User: The target is ribosomal protein S18-alanine N-acetyltransferase from an unclassified Cellulomonas.

Target sequence: MTVLVRPLTAADLPTLVRLEGELFGPAAWSPEGLADELVGPGRWYVGVEQDGDLVGYAGLWFDGYDAQVMTVGTQEKFQGQGFARLMLDNLLARAREVGAAVVLLEVRVDNEPAIHLYESAGFERLGKRRAYYQPGNIDAWTMRLDLRGEPP

Starting minibinder: GNHFRVGRGRNPNGGRGMTSADYRAMVREVPMPEELQEALLEELFALVVTESDEEILEYALRRVRTSTDPDTIRFFSHLAEALAEFLAAR

Modelled complex:
């Protein structure tokens, strides 16, 4: 069994469209949106492979000041095996490398596994945004990891 | 450019709202003195932590109505226009 975290490229787009649909259903990003994330400046998208198969992906956006975790997704049958943490650690390493002051994210208030993952990585809840997710008017926690004051 | 793009047909965020990075990208290109931009971004980000996109739109519209400074008006007018388009496409 071989596990690899690697950068994603435009060649991965068909696989990402499939995974996004499987993971997020009606909330899935469009194929055009995914394509923009893969090639956009300040973007850092990675996938995790198990035995050559892409089983998860995650992305970060650095806007010159702060970093934003844009997504973290692992195929259902591969969840609970530490893949999301491997990808998250990769994104956080990139955020530190580019000098981001903080890392921000939004997460569904009912996604306890994701909330636990982020808290275990040092994120703290800042506040709750009402009806952030559609459909269903699901609230989001806004979370932050403060990188200021960390040695370079 | 390299940030959230309004008007690309479907809602590019899927069913998700605007992130803090989306808000910064949306207003970063409005020309104004650096010190004023920093102050307005700080004001905006205090809201982004807890307010819905709809509430932020209402706030921006109020700031347009109540401000006399042209740069401040331009900042919140641009924000309001982009947010209204985002919410209409949702």
């Amino acid at each position: 069994m071989t596990v690899l975290v690697r950068p994603l490229t435009a060649a991965d787009l068909p696989t990402l469209v499939r995974l996004e649909g499987e993971l997020f259903g009606p909330a899935a990003w469009s194929p055009e949106g995914l394509a923009d994330e893969l090639v956009g400046p300040g973007r850092w998208y990675v996938g995790v492979e198990q035995d050559g198969d892409l089983v998860g992906y995650a992305g970060l956006w650095f806007d010159g000041y702060d970093a934003q975790v844009m997504t973290v997704g692992t195929q259902e049958k591969f969840q609970g095996q530490g893949f999301a943490r491997l990808m998250l650690d990769n994104l956080l390493a990139r955020a530190r490398e580019v000098g981001a002051a903080v890392v921000l994210l939004e997460v569904r208030v009912d996604n306890e596994p994701a909330i636990h993952l982020y808290e275990s990585a040092g994120f703290e809840r800042l506040g709750k945004r009402r009806a952030y997710y559609q459909p269903g008017n699901i609230d989001a926690w806004t979370m932050r990891l403060d990188l200021r004051g960390e040695p370079p | 450019g390299n940030h959230f793009r309004v008007g690309r047909g479907r809602n590019p965020n899927g069913g998700r709202g605007m992130t803090s990075a989306d808000y910064r990208a949306m207003v970063r290109e409005v020309p104004m003195p650096e010190e004023l931009q920093e102050a307005l971004l700080e004001e905006l980000f205090a809201l982004v932590v807890t307010e819905s996109d709809e509430e932020i739109l209402e706030y921006a519209l109020r700031r347009v109505r109540t401000s006399t400074d042209p740069d401040t008006i331009r900042f919140f007018s641009h924000l309001a226009e982009a947010l209204a388009e985002f919410l209409a496409a949702r």

Advisor: All structures and binding effects here come from predictions, not laboratory tests.

User: What do the binder mutations Arg8→Gln, Ala21→Val and Ile56→Thr do?

Advisor: Ala21, in helix 1, rests against target Trp61 and Gln68, while Arg8 and Ile56 only graze the target. Computed binding drops sharply, and no reliable pose emerges. Branched valine may crowd alanine's spot, but this step cannot single it out.

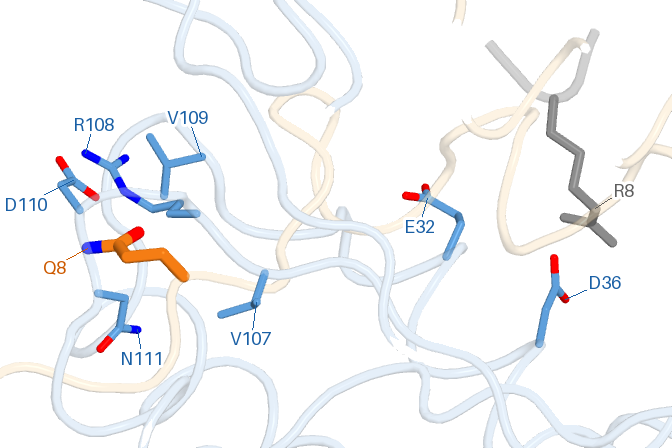
Arg8→Gln overlaid on the earlier pose near target Glu32 and Asp36, with the old side chain gray, the new one orange and target residues blue. The close-ups each come from a single predicted structure, whose polar contacts are dashed; some don't hold up in repeat predictions, and the text doesn't count them.

User: What about Gly15→Gln with Ser20→Val?

Advisor: Loop residue Gly15 shares a backbone hydrogen bond with target Gln134; Ser20, in helix 1, brushes target Gln68, Leu104 and Glu106. The pair is predicted to strengthen binding and becomes the incumbent. Gln15 keeps that bond, adding packing and a hydrogen bond at target Ala27, while Val20 gives Leu104 a nonpolar partner. Either could help.

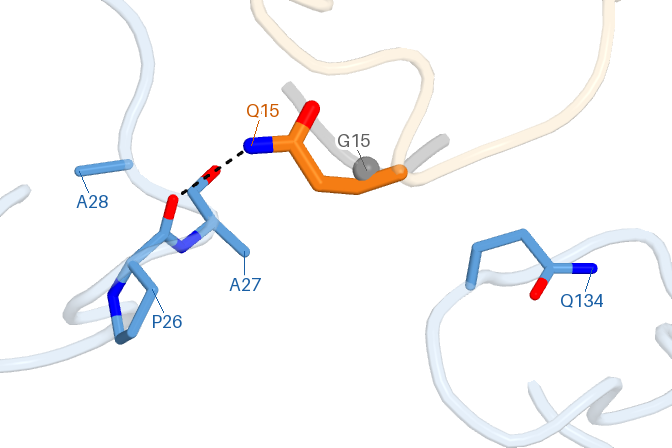
Gly15→Gln with target Ala27 and Gln134.

User: And Met18→Ile?

Advisor: This loop methionine hydrogen-bonds to target Arg129 through its backbone. Computed binding falls steeply. The bond survives, but the binder shifts and its Arg10 leaves target Glu37, Trp61 and Met70. The local contacts don't explain the loss.

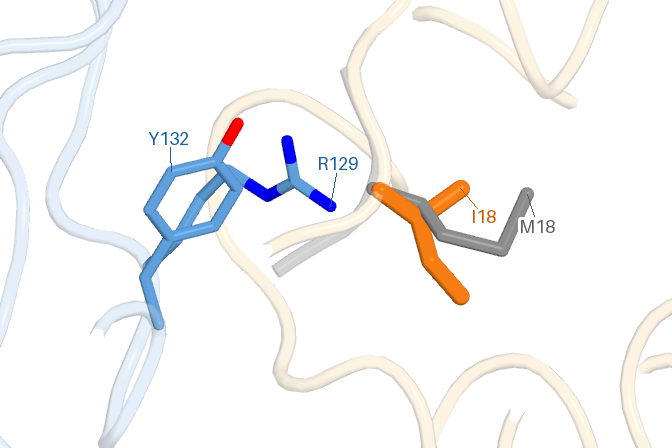
Met18→Ile with target Arg129 and Tyr132.

User: How does Arg90→Met fare?

Advisor: The binder's terminal arginine hydrogen-bonds to target Tyr132's backbone and lies against Gln134. The mutation is predicted to weaken binding. Methionine hardly reaches Gln134 and the pose moves, probably because its side chain cannot donate that bond.

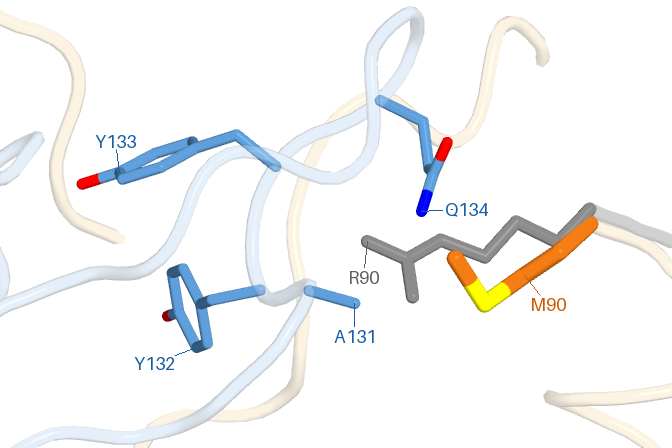
Arg90→Met with target Tyr132 and Gln134.

User: What of Gly9→Gln, Gln15→Asn and Val48→Asp?

Advisor: Gly9 skims target Ser30 and Gly33, Gln15 holds Ala27 and Gln134, and Val48's backbone, in helix 2, bonds to target Arg129. Computed binding goes far down, with no dependable pose. Asparagine may be too short, or aspartate may unsettle the helix.

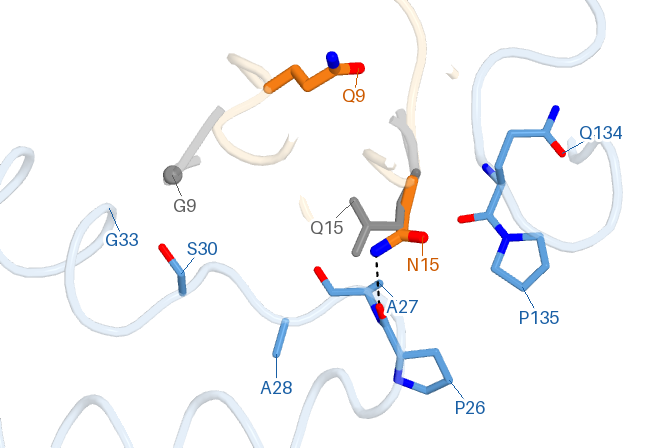
Gln15→Asn and Gly9→Gln with target Ala27, Ser30, Gly33 and Gln134.

User: Suppose we take Asn11→Met, Val20→Leu and Ser52→Pro.

Advisor: Asn11 has no lasting contact, Val20 meets target Leu104, and Ser52 grazes target Arg130. Computed binding goes down. Yet Met11 reaches target Trp29, Leu20 adds Thr142 and Glu106, and Pro52 leans on Arg130. The pose shifts, so these gains may cost a good fit elsewhere.

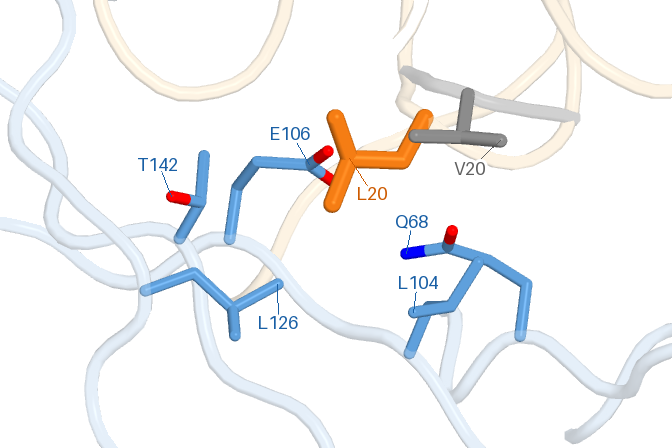
Val20→Leu with target Leu104, Glu106 and Thr142.

User: What happens with Ala21→Tyr?

Advisor: Alanine sits against target Trp61. Tyrosine is predicted to weaken binding. It still meets Trp61, but binder Thr19 loses target Gln68, suggesting too little room for a ring.

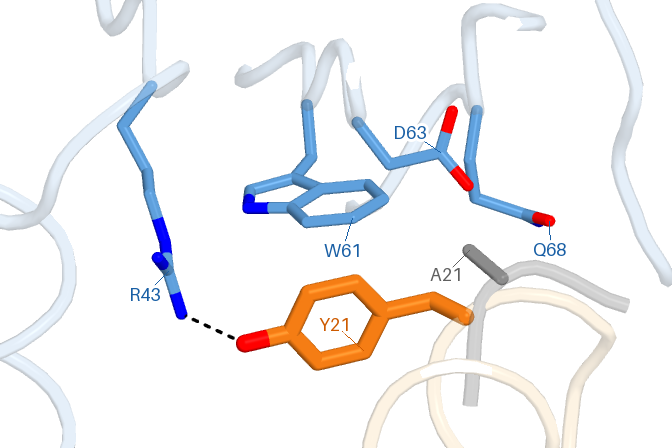
Ala21→Tyr with target Trp61 and Gln68.

User: And Met18→Ile together with Glu51→Ser and Phe75→Ala?

Advisor: Met18 and loop residue Glu51 both bond to target Arg129 through their backbones; Phe75, in helix 4, has no stable target contact. Computed binding goes up, making this the incumbent. Both bonds persist as the binder resettles: Asn11 gains target Trp29, Val20 bonds to Glu106, and Arg28 meets Tyr65. Since Ile18 alone did badly, its effect apparently depends on its companions.

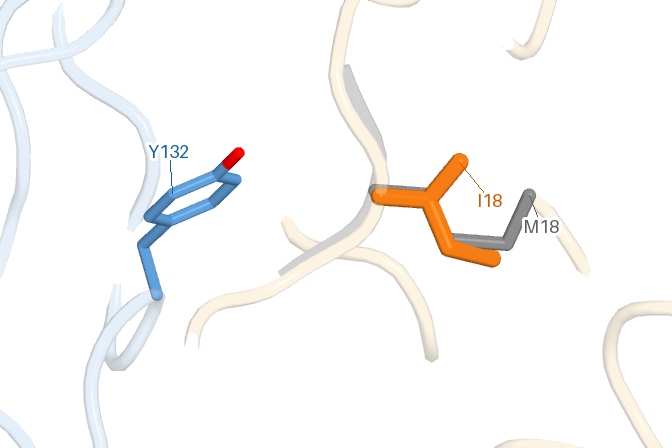
Met18→Ile with target Tyr132.

User: What follows from Arg10→Phe, Ile18→Met and Val49→Ser?

Advisor: Arg10 is now free of the target, and Ile18 bonds to Arg129. Val49, in helix 2, covers target Leu126 and Thr142, with a backbone bond to the latter. The trio is predicted to weaken binding. Phe10 finds target Trp29 and Met70, but Ser49 makes only glancing contacts, so lost nonpolar packing is a plausible cause.

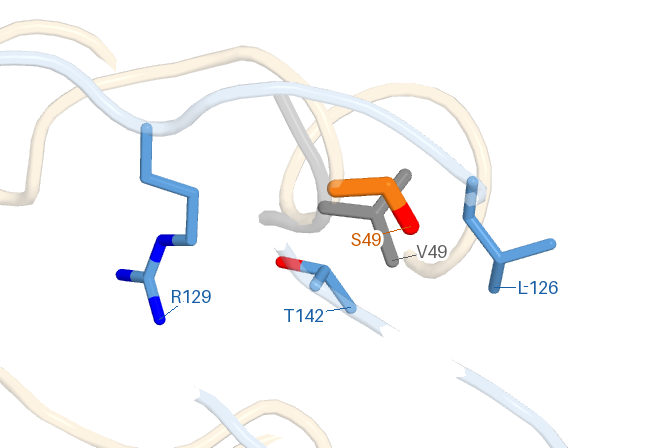
Val49→Ser with target Leu126, Arg129 and Thr142.

User: How about Pro12→Arg and Asp53→Ser?

Advisor: Pro12 has no steady partner; Asp53, in helix 3, forms a salt bridge with target Arg129. Computed binding plunges. Arg12 finds no partner, neutral Ser53 loses the bridge, and the binder slips, breaking Gln15's bond to target Gln134. The missing charge may be responsible, though removing proline could also loosen the loop.

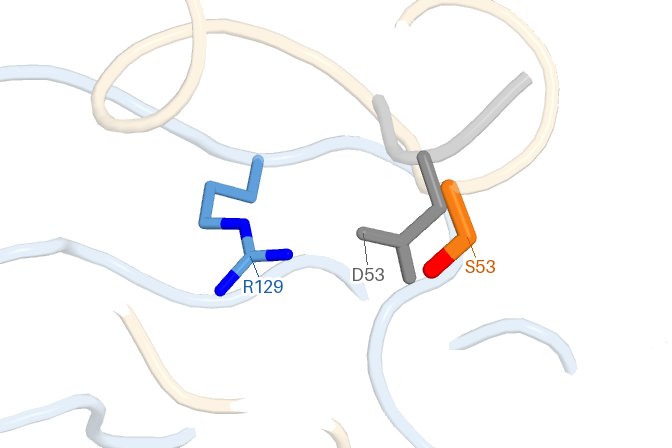
Asp53→Ser with target Arg129.

User: What does Asn11→Met do alone?

Advisor: Asn11 lies against target Trp29. Computed binding stays about level, and the incumbent remains. Methionine holds no lasting contact, so this touch seems dispensable.

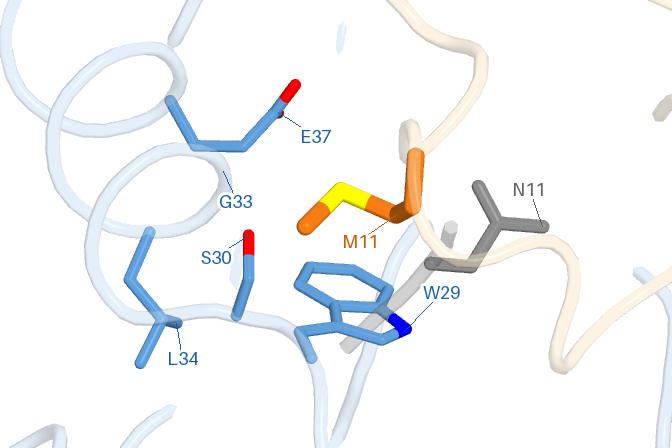
Asn11→Met near target Trp29, with the old binder overlaid on the new pose.

User: And His3→Glu, Asn11→Pro and Arg28→Leu?

Advisor: His3 contacts target Arg43 and Trp61, Asn11 meets Trp29, and Arg28, in helix 1, rests on Tyr65. Together these are predicted to weaken binding. In a shifted pose, Glu3 moves to target Phe24, while Pro11 and Leu28 disengage. Leucine may lack arginine's reach and suit this acidic region poorly, but no mutation is isolated.

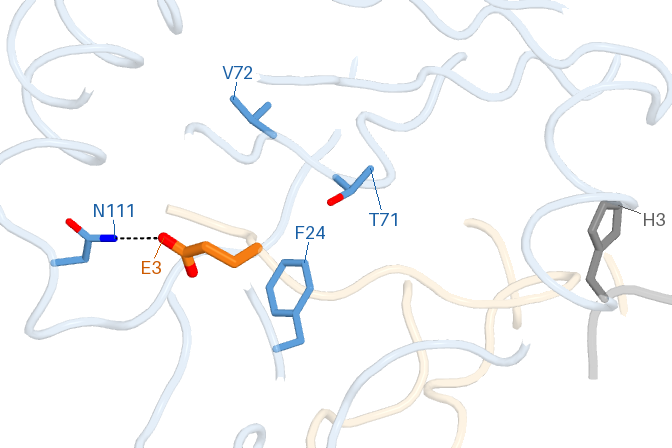
His3→Glu near target Phe24, with the old binder overlaid on the new pose.

User: What about Thr50→Trp?

Advisor: Thr50, in helix 2, skims the target strand from Leu126 to Lys128. Computed binding declines. Tryptophan presses on target Gly127, while binder Val49 loses its Leu126 packing and Thr142 bond. The bulky ring probably displaces its neighbor.

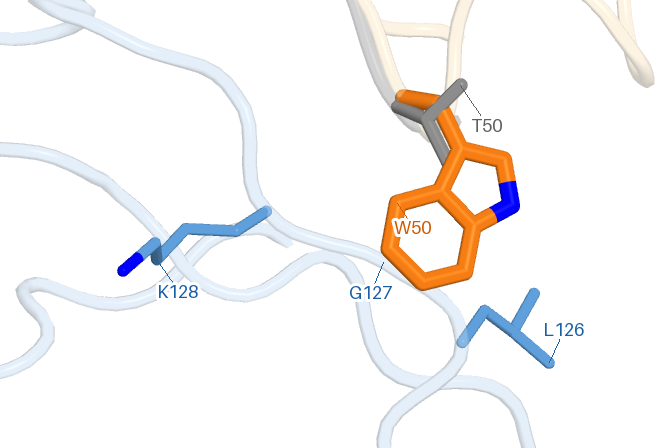
Thr50→Trp with target Leu126, Gly127 and Lys128.

User: What if we combine Arg8→Ser, Ile18→Met and Ser51→Glu?

Advisor: Arg8 has no regular contact; the other two make backbone bonds to target Arg129. Down goes computed binding. Those bonds remain, but the pose moves and binder Ser52 leaves target Arg130. This hints that Ala75 alone doesn't account for the earlier gain, though Ser8 clouds the comparison.

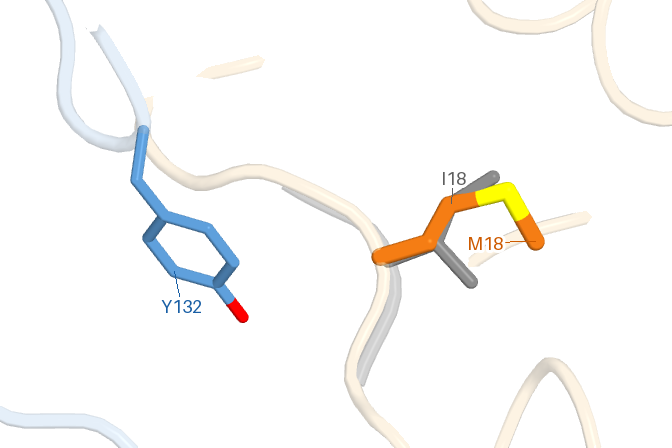
Ile18→Met with target Tyr132.

User: How do Arg10→Lys and Glu55→Arg turn out?

Advisor: Arg10 lacks a steady partner, while Glu55, in helix 3, makes a salt bridge with target Arg130. They are predicted to weaken binding. Neither new residue engages the target, and reversing the charge likely turns attraction to Arg130 into repulsion.

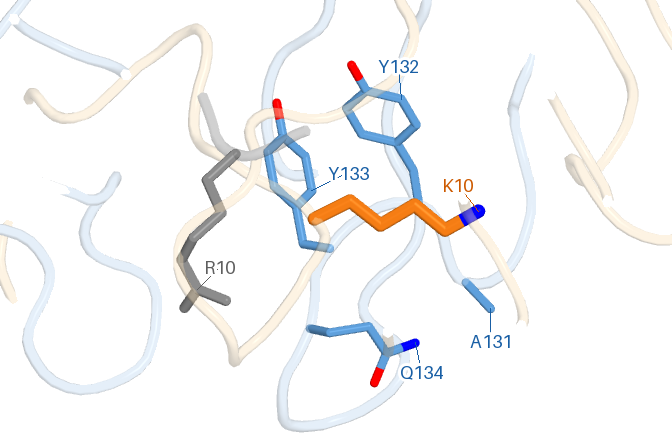
Arg10→Lys near target Tyr132 and Gln134, with the old binder overlaid on the new pose.

User: And Gly17→Ile?

Advisor: This loop glycine's backbone hydrogen-bonds with target Tyr132. Computed binding goes down heavily. Isoleucine lies against Tyr132 and Tyr133, but those bonds vanish, as does Gln15's bond to target Gln134. The close backbone approach probably depends on glycine's size and flexibility.

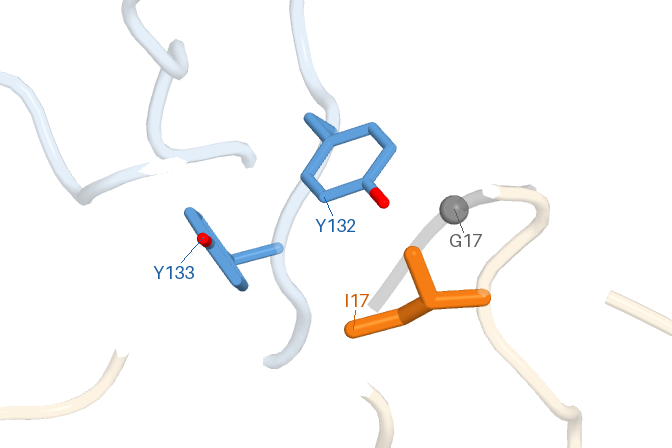
Gly17→Ile with target Tyr132 and Tyr133.

User: What does Asp22→Glu do?

Advisor: Asp22, in helix 1, only just reaches target Trp61. The mutation is predicted to strengthen binding and joins the incumbent. Glu22 settles against Trp61, likely because its extra methylene adds reach with the same charge.

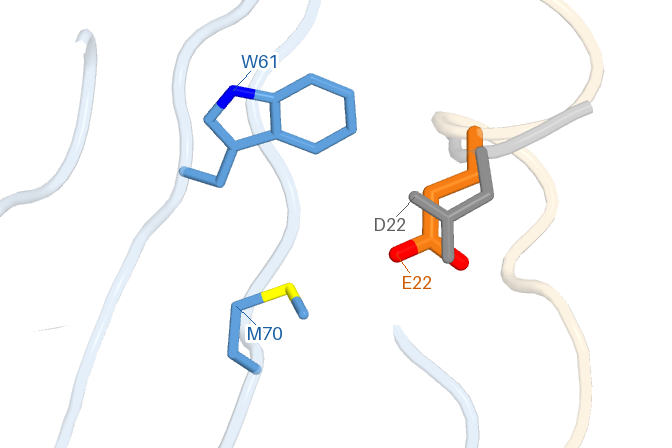
Asp22→Glu with target Trp61 and Met70.

User: Which design is best overall, and what does this target want?

Advisor: The best carries Gly15→Gln, Met18→Ile, Ser20→Val, Asp22→Glu, Glu51→Ser and Phe75→Ala. Its computed binding is far above the start's, with a confidently modelled interface.

Final sequence: GNHFRVGRGRNPNGQRGITVAEYRAMVREVPMPEELQEALLEELFALVVTSSDEEILEYALRRVRTSTDPDTIRAFSHLAEALAEFLAAR

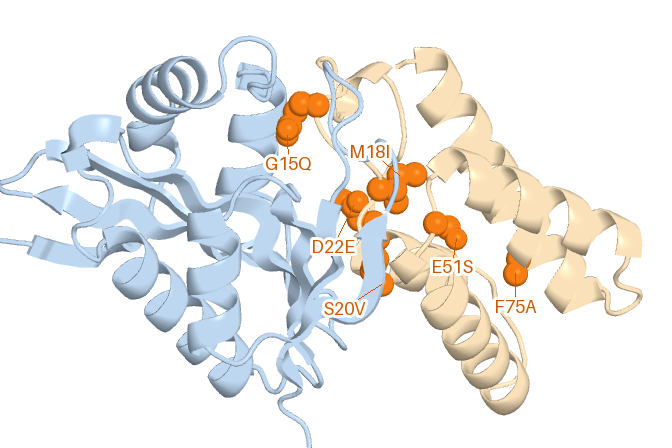
The final complex, with the target pale blue, the binder pale orange and mutated side chains as orange spheres.

The predictions favor a binder loop whose backbone bonds to target Arg129, Tyr132 and Gln134, with glycine at 17 and glutamine at 15 reaching target Ala27. In helix 1, they favor valine at 20 against target Leu104, small alanine at 21 and glutamate at 22 against Trp61, and arginines at 24 and 28 facing Asp66 and Asp63.

Further along, the favored binder keeps nonpolar Phe45 and Val49 over target Leu126, acidic Asp53 and Glu55 opposite target Arg129 and Arg130, and Arg90 as a donor to target Tyr132's backbone. Several of these preferences rest on grouped mutations or contacts alone, and Ile18 is favored only alongside Ser51 and Ala75.

The predictions argue against large rings at 21 or 50, a bulky residue at 17, removing the acids that face the target's arginines, and adding contacts that displace existing backbone bonds.